# Shaping a minibinder for a clostridial chemotaxis protein

The target is a chemotaxis protein from Clostridia, or possibly one domain of it. The site of interest is mostly helical, mixing hydrophobic side chains with many acidic ones.

Target sequence: MKKTTREQCEEVIAARVETLVTRWQADKTQEEKKADHKLNERMDHWMKEITKEQRDAIEDCIDDMLDGNGMCQLYLYEEGVKDGIRLMKMIRDL

The starting minibinder has 64 residues and cannot be placed on the target with any confidence.

Starting sequence: MSSSSSSSLYLAQKIAKVVKLSQIFGPRLVASVLRRRLESGKYSEEGRETIETQLEVVEEMARN

Computed backbone of the complex, before any changes:
């Protein structure tokens, strides 16, 4: 239960980050919130139309991007003309 | 980029990254990836807490 000075600083930073993110989301305009919701619904619809294999590959890419791996960004660029077109098309298909 | 003994020092970067990815791919898909991470069992308790915090943020985005 004893916390070092470093652990105390890290806890303060974590709490501040959570507060700032919550505030950023609360400060979104209604138009921004509506756009976020619409994107999520369009994306969910498109993910149902691609194969499970394609969906798993996209999720693996996103997982790599969470670790800061730049290889997934290159894959999305190159596959944007091929299989990734459906993913990118959601942003443009209004 | 966190090491094997990750700390909350990286928490800000971790949350900002999932927010950015959610704006690109939609928060529901990012949440699915985060849930897969939690189910994997590969992460320490500290790592799981970071992922859980990320997931809370992303799920709030998906609800709005």
């Amino acid at each position: 239960m004893k916390k070092t000075t470093r652990e105390q600083c890290e806890e303060v930073i974590a709490a501040r980050v959570e507060t700032l993110v919550t505030r950023w989301q609360a400060d979104k305009t209604q138009e921004e919130k509506k756009a976020d919701h619409k994107l999520n619904e369009r994306m969910d619809h498109w993910m149902k139309e691609i194969t499970k294999e394609q969906r798993d590959a996209i999720e693996d890419c996103i997982d790599d991007m969470l670790d800061g791996n730049g290889m997934c960004q290159l894959y999305l660029y190159e596959e944007g003309v091929k299989d990734g077109i459906r993913l990118m098309k959601m942003i443009r298909d209004l | 980029m966190s090491s094997s003994s990750s700390s909350s020092l990286y928490l800000a970067q971790k949350i900002a990254k999932v927010v950015k990815l959610s704006q690109i791919f939609g928060p529901r898909l990012v949440a699915s990836v985060l849930r897969r991470r939690l189910e994997s069992g590969k992460y320490s308790e500290e790592g799981r807490e970071t992922i859980e915090t990320q997931l809370e943020v992303v799920e709030e985005m998906a609800r709005n």

All structures and changes in binding here come from computation, not measurement. Each variant is built on, and compared with, the best design so far: the baseline. Swaps always refer to the binder.

## 1. K17F and R28S

For the K17F/R28S variant, predicted affinity declines. The swaps remove positive charges from helices 1 and 2, which may suit an acidic target poorly, but neither design has a reliable pose to explain the result.

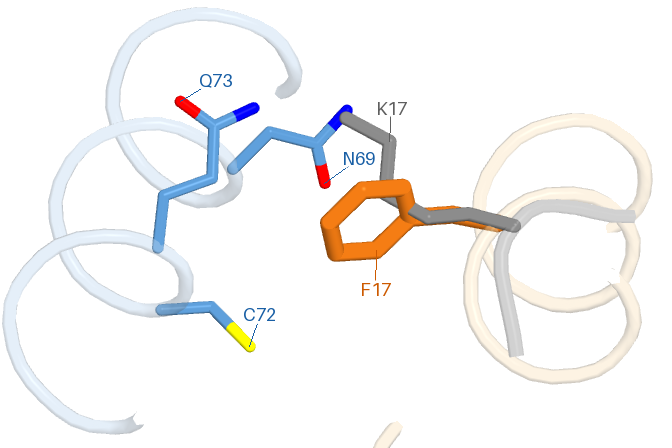
K17F, with the old binder overlaid on the new pose: old side chain gray, new one orange, and target Asn69, Cys72 and Gln73 blue. Here and below, any dashes link polar atoms that lie close in one sampled model; only those that persist from model to model count as bonds in the text.

## 2. A16L and T50S

Predicted binding after A16L and T50S is far better than the baseline's. A defined pose emerges, with Leu16 on binder helix 1 nestled against target Val17, Met71, Gln73 and Leu74. Ser50, on binder helix 3, makes no lasting contact. The larger hydrophobic side chain is the likelier cause, though neither swap is tested alone. Both carry forward.

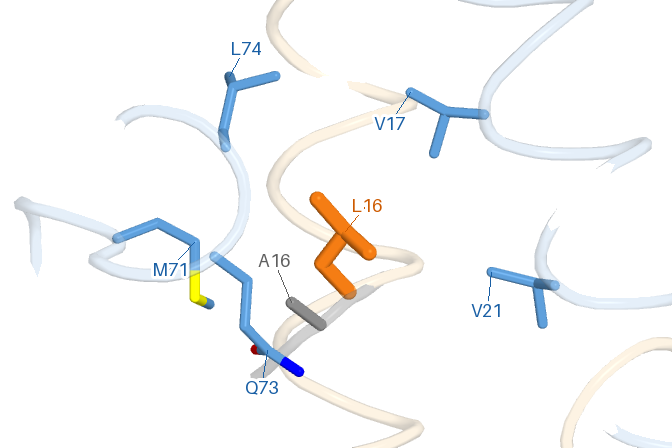
A16L among target Val17, Val21, Met71, Gln73 and Leu74.

## 3. L9E, Q13E and L29I

The L9E/Q13E/L29I variant is expected to associate less readily than the baseline. The pose shifts: binder residue 9 leaves target Glu10 and Ile13 for Asn69, and binder residue 13 loses target Met71. The new isoleucine keeps leucine's partners, so suspicion falls on the negative charge added near an acidic surface.

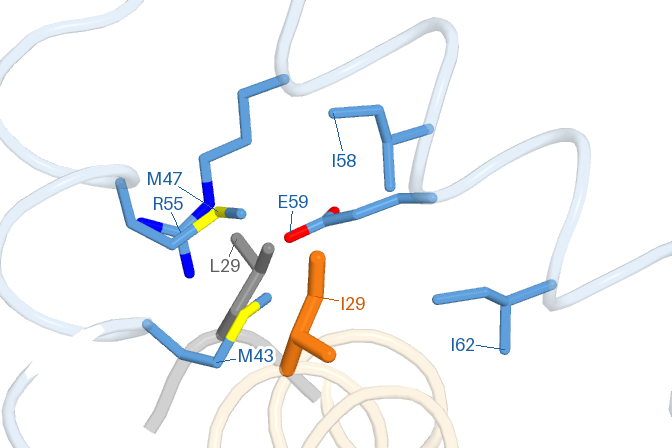
L29I beside target Met47, Glu59 and Ile62.

## 4. P27L

P27L is predicted to be strongly unfavorable for binding. In helix 2, proline's packing against target Asn40 gives way to a backbone hydrogen bond. Meanwhile, binder Arg28 and Met61 lose their packing against target Asn40 and Trp24, respectively. Leucine may be too bulky here.

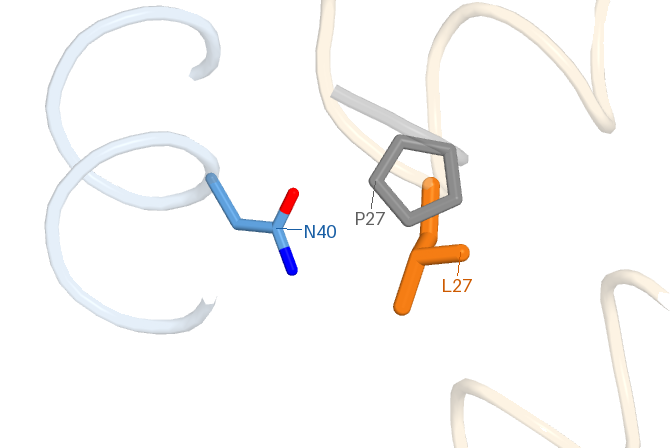
P27L next to target Asn40.

## 5. K17R, V57F and E60D

With K17R, V57F and E60D in place, the binder is predicted to outbind the baseline. Binder Arg17 hydrogen-bonds to the target backbone at Met65, whereas lysine bonded at Gly68. On helix 3, phenylalanine covers target Glu18 and Val21, where valine only grazed Val21. Binder Asp60 stays peripheral, while binder Val33 and Leu34 gain contact with target Leu66. Credit cannot be divided, and all three swaps are kept.

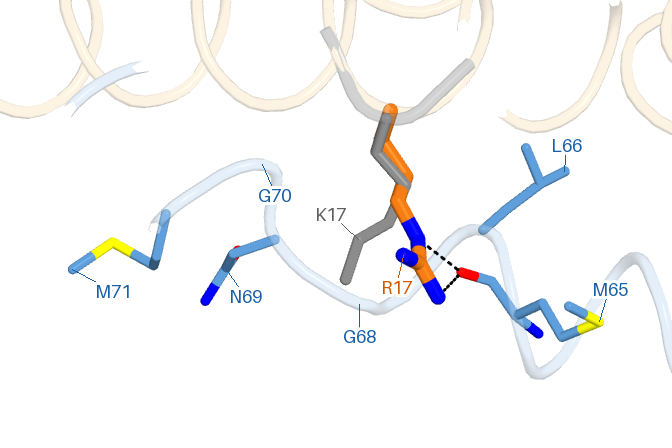
K17R near target Met65, Leu66, Gly68 and Met71.

## 6. P27S and V30A

For the P27S/V30A variant, computed affinity holds steady. Serine replaces proline's packing with backbone and side-chain hydrogen bonds to target Asn40, and binder residue 30 still has no stable partner. Lost packing against target Met43 and Leu66 may cancel any gain. The baseline stays.

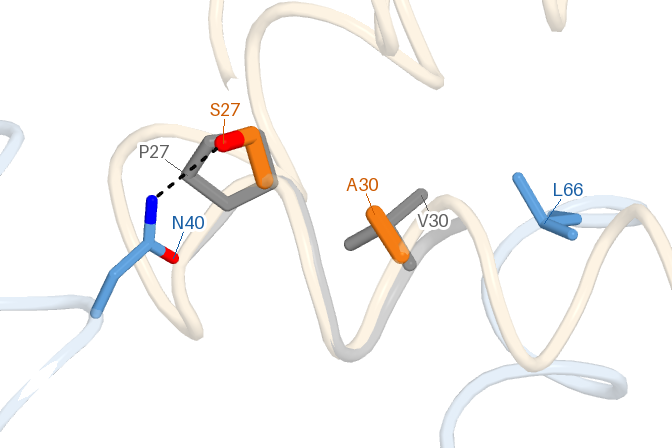
P27S and V30A with target Asn40 and Leu66.

## 7. S5P, L11S and S32R

Modelled binding after S5P, L11S and S32R is on par with the baseline's. Binder residue 32 turns its hydrogen bond with target Glu59 into a salt bridge, but its helix 2 neighbors Arg28 and Leu29 lose some packing. S5P gives up target Glu7, and binder residue 11 remains marginal. None is kept.

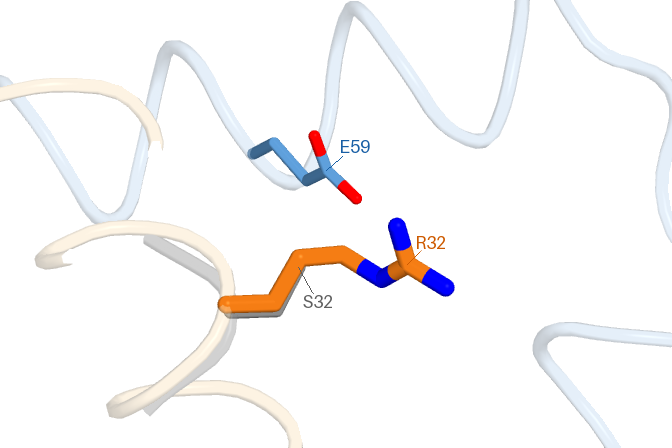
S32R beside target Glu59.

## 8. L16A, L29Q and D60M

The L16A/L29Q/D60M variant is predicted to associate far less readily than the baseline. Alanine cannot reach target Val17, Gln73 and Leu74, and glutamine keeps target Met47 but loses Met43, Glu59 and Ile62. The new methionine rests on target Thr22 and Gln25, apparently too little to offset losing both leucines.

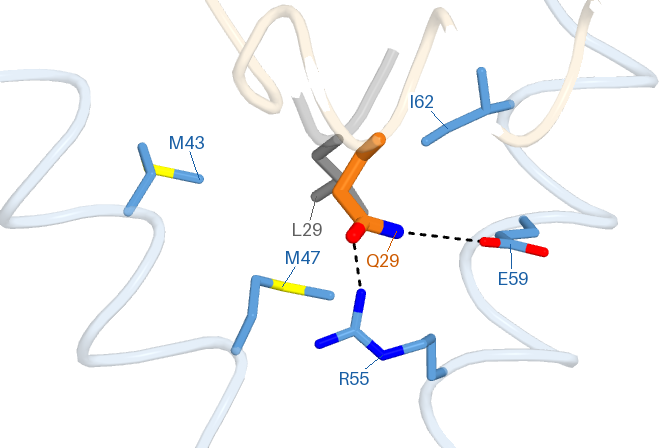
L29Q among target Met43, Met47, Glu59 and Ile62.

## 9. V18R and S32Y

Together, V18R and S32Y are computed to be highly unfavorable for binding. The valine brushed target Leu66 and the serine hydrogen-bonded to target Glu59, but the variant has no dependable pose. Crowding by the larger side chains is one possible cause.

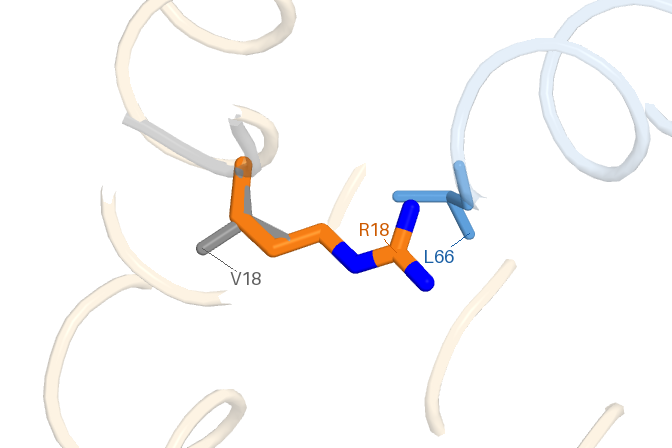
V18R near target Leu66, with the variant overlaid on the earlier pose.

## 10. P27A

With P27A in place, the binder is expected to outperform the baseline. Unlike proline, alanine has a backbone NH, and its backbone hydrogen-bonds to target Asn40. Leucine and serine made that bond too, so alanine's small, nonpolar side chain probably matters as well. Some packing is lost elsewhere, but binder Asp60 gains a hydrogen bond to target Gln25, and binder Asn64 bonds to target Gln25 and Asp36. P27A joins the baseline.

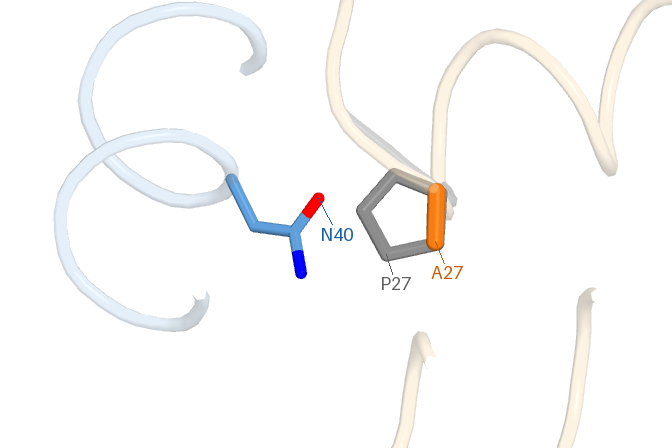
P27A next to target Asn40.

## 11. K14R, S22A and G47E

For the K14R/S22A/G47E variant, predicted affinity is about unchanged. Arginine keeps lysine's hydrogen bond to the target backbone at Leu66 and also reaches Gly68. Binder residue 22 still only skims target Leu39, and binder residue 47 stays out of contact. The swaps are dropped.

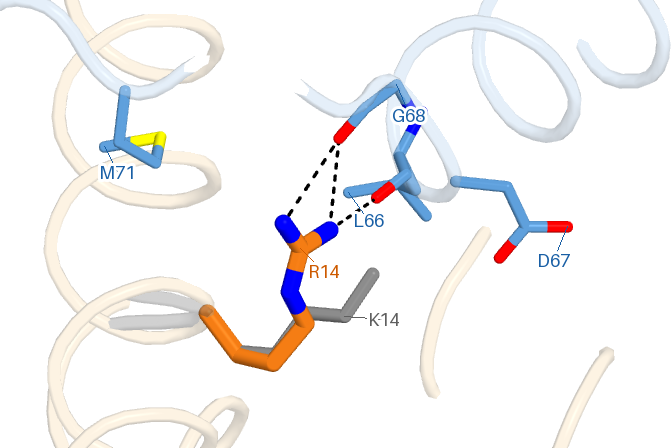
K14R with target Leu66, Asp67, Gly68 and Met71.

## 12. R17V, R28E and F57L

Predicted binding after R17V, R28E and F57L is far worse than the baseline's, and no clear pose remains. Valine cannot reproduce arginine's hydrogen bond to target Met65, and leucine offers less surface to target Glu18 and Val21. R28E puts a negative charge where arginine formed salt bridges with target Glu41 and Asp44. Any of these could contribute.

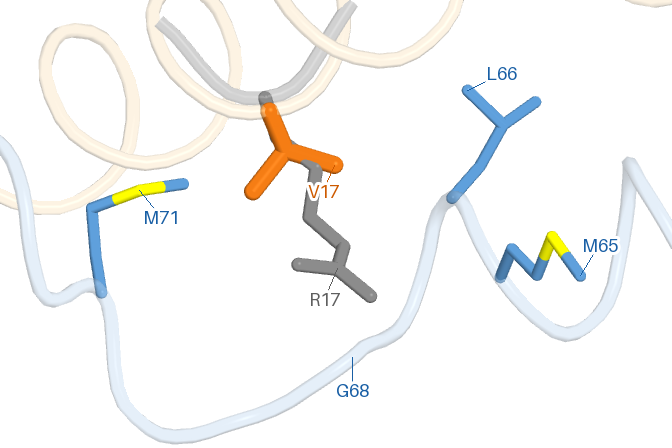
R17V overlaid on the earlier pose, near target Met65, Gly68 and Met71.

## 13. M1N, S8P and T53K

The M1N/S8P/T53K variant is modelled to associate about as readily as the baseline. The binder's first residue stays free, and proline sits against target Glu11 as serine did. The new lysine on helix 3 forms a salt bridge with target Glu18, perhaps worth little because water competes for surface charges. The baseline stands.

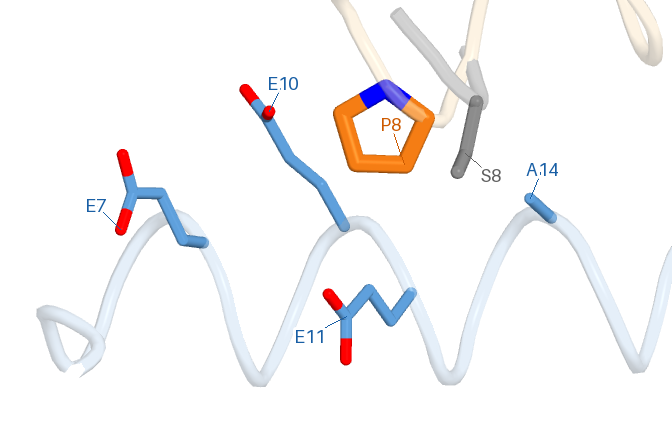
S8P near target Glu7, Glu10, Glu11 and Ala14.

## 14. K14R

K14R alone is predicted to be neutral for binding. Arginine again bonds to the backbone of target Gly68 as well as Leu66. Binder Gln13 gains target Leu74 while binder Leu16 loses target Met71, suggesting an even trade. Lysine stays.

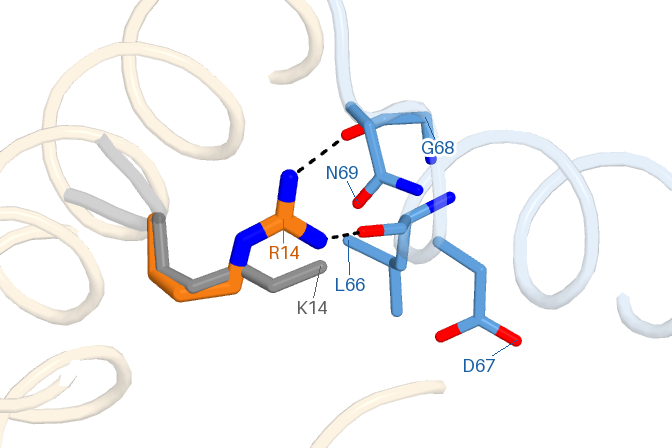
K14R beside target Leu66, Asp67, Gly68 and Asn69.

## 15. M1N, S8P and S32R

With M1N, S8P and S32R in place, the binder is predicted to match the baseline. Its first residue remains unengaged, while proline touches target Glu10 as well as Glu11. Arginine again forms a salt bridge with target Glu59, possibly redundant because binder Arg36 already pairs with that acid. These swaps are not retained.

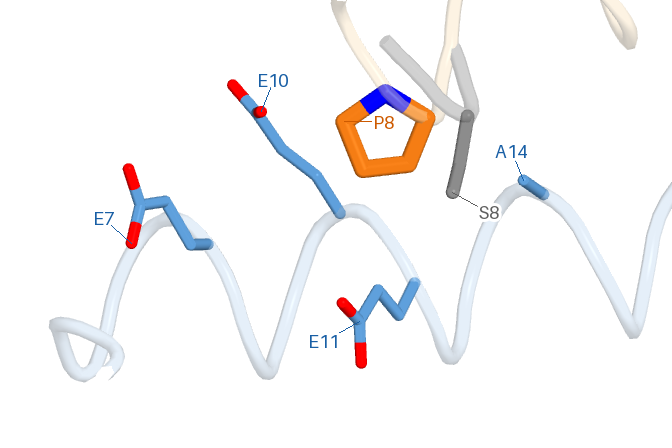
S8P alongside target Glu10 and Glu11.

## 16. F57Y

For the F57Y variant, modelled affinity holds level. Tyrosine lies against target Glu18 and Val21 just as phenylalanine does, suggesting that the ring does the work and the hydroxyl adds little. Phenylalanine stays.

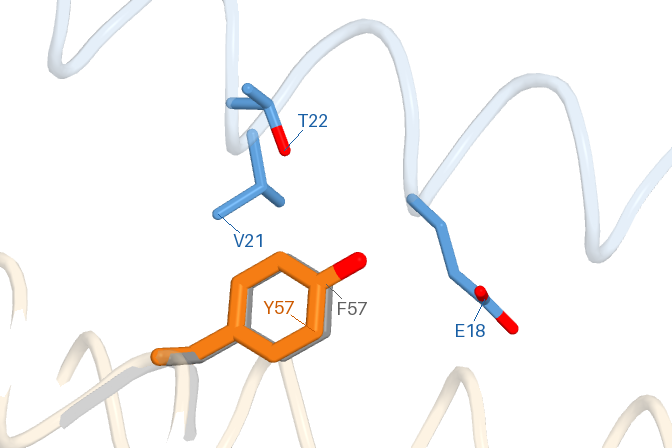
F57Y with target Glu18, Val21 and Thr22.

## 17. R17N, L21Q and R37I

Computed binding after R17N, L21Q and R37I falls far below the baseline's, and the pose becomes uncertain. In the baseline, binder Arg17 bonds to target Met65, binder Leu21 covers target Met65 and Leu66, and binder Arg37 pairs with target Asp63 and Asp67. Losing reach, hydrophobic surface and charge together probably undoes the grip on this stretch.

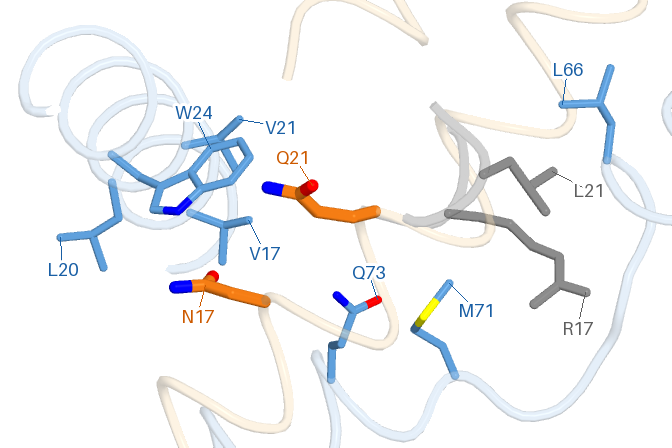
R17N and L21Q overlaid on the earlier pose, with target Val17, Trp24, Leu66 and Met71.

## 18. S8D, Q13M and R17K

The S8D/Q13M/R17K variant is expected to associate much less readily than the baseline. Aspartate hardly meets target Glu11, perhaps through repulsion, and binder residue 13 moves from target Met71 to Leu74. Lysine keeps target Gly68 but loses Met71 and the Met65 hydrogen bond. Binder Leu16 also slips off target Met71 and Leu74, so the damage seems spread along helix 1.

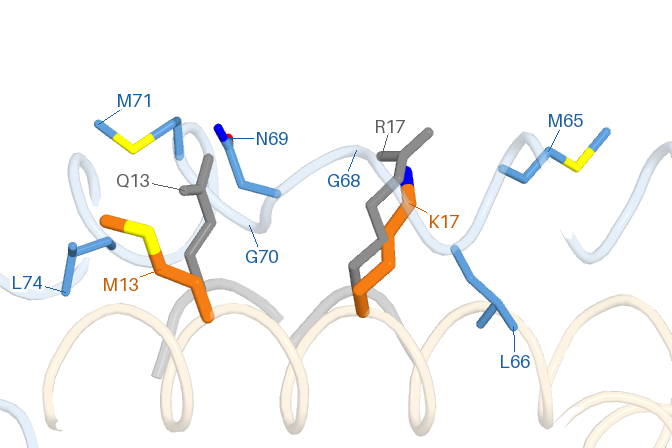
R17K and Q13M near target Met65, Gly68, Met71 and Leu74.

## 19. S7T, S22R and R37K

The combination of S7T, S22R and R37K is predicted to be very unfavorable for binding, leaving no trustworthy pose. The serines only skimmed target Glu10 and Leu39. Arginine may not fit at binder position 22, or lysine may fail to span target Asp63 and Asp67 as binder Arg37 does. The contacts cannot settle which.

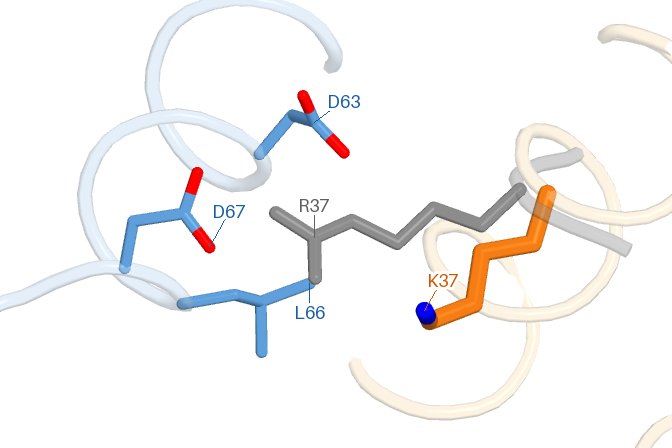
R37K overlaid on the earlier pose, beside target Asp63, Leu66 and Asp67.

## The final design

The best design is variant 10, carrying A16L, K17R, P27A, T50S, V57F and E60D. It is predicted to bind far better than the start, with a confidently modelled interface.

Final sequence: MSSSSSSSLYLAQKILRVVKLSQIFGARLVASVLRRRLESGKYSEEGRESIETQLEFVEDMARN

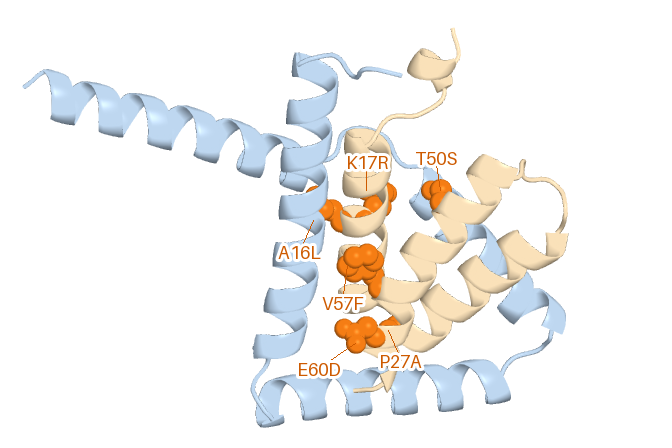
The final complex, with the target pale blue, the binder pale orange and side chains that differ from the start as orange spheres.

## What this target wants

The predictions favor hydrophobic anchors on all three binder helices: Leu16 against target Val17, Met71 and Leu74; Leu21 against target Met65 and Leu66; Leu29 against target Met47 and Ile62; and phenylalanine or tyrosine at position 57 against target Val21.

Around these, they favor binder arginines: Arg17 for the target's Met65 backbone, Arg28 for its Glu41 and Asp44, and Arg37 for its Asp63 and Asp67. Most of these preferences are inferred from combined swaps. The cleanest evidence is at binder position 27, where alanine beats proline and leucine does far worse.

The predictions argue against shrinking the anchors or making them polar, replacing those arginines, adding acids early in helix 1, or putting bulky residues at binder positions 18, 22 and 27, though only the last is tested alone. Extra salt bridges or hydrogen bonds from binder positions 14, 32 and 53 bring no clear predicted gain.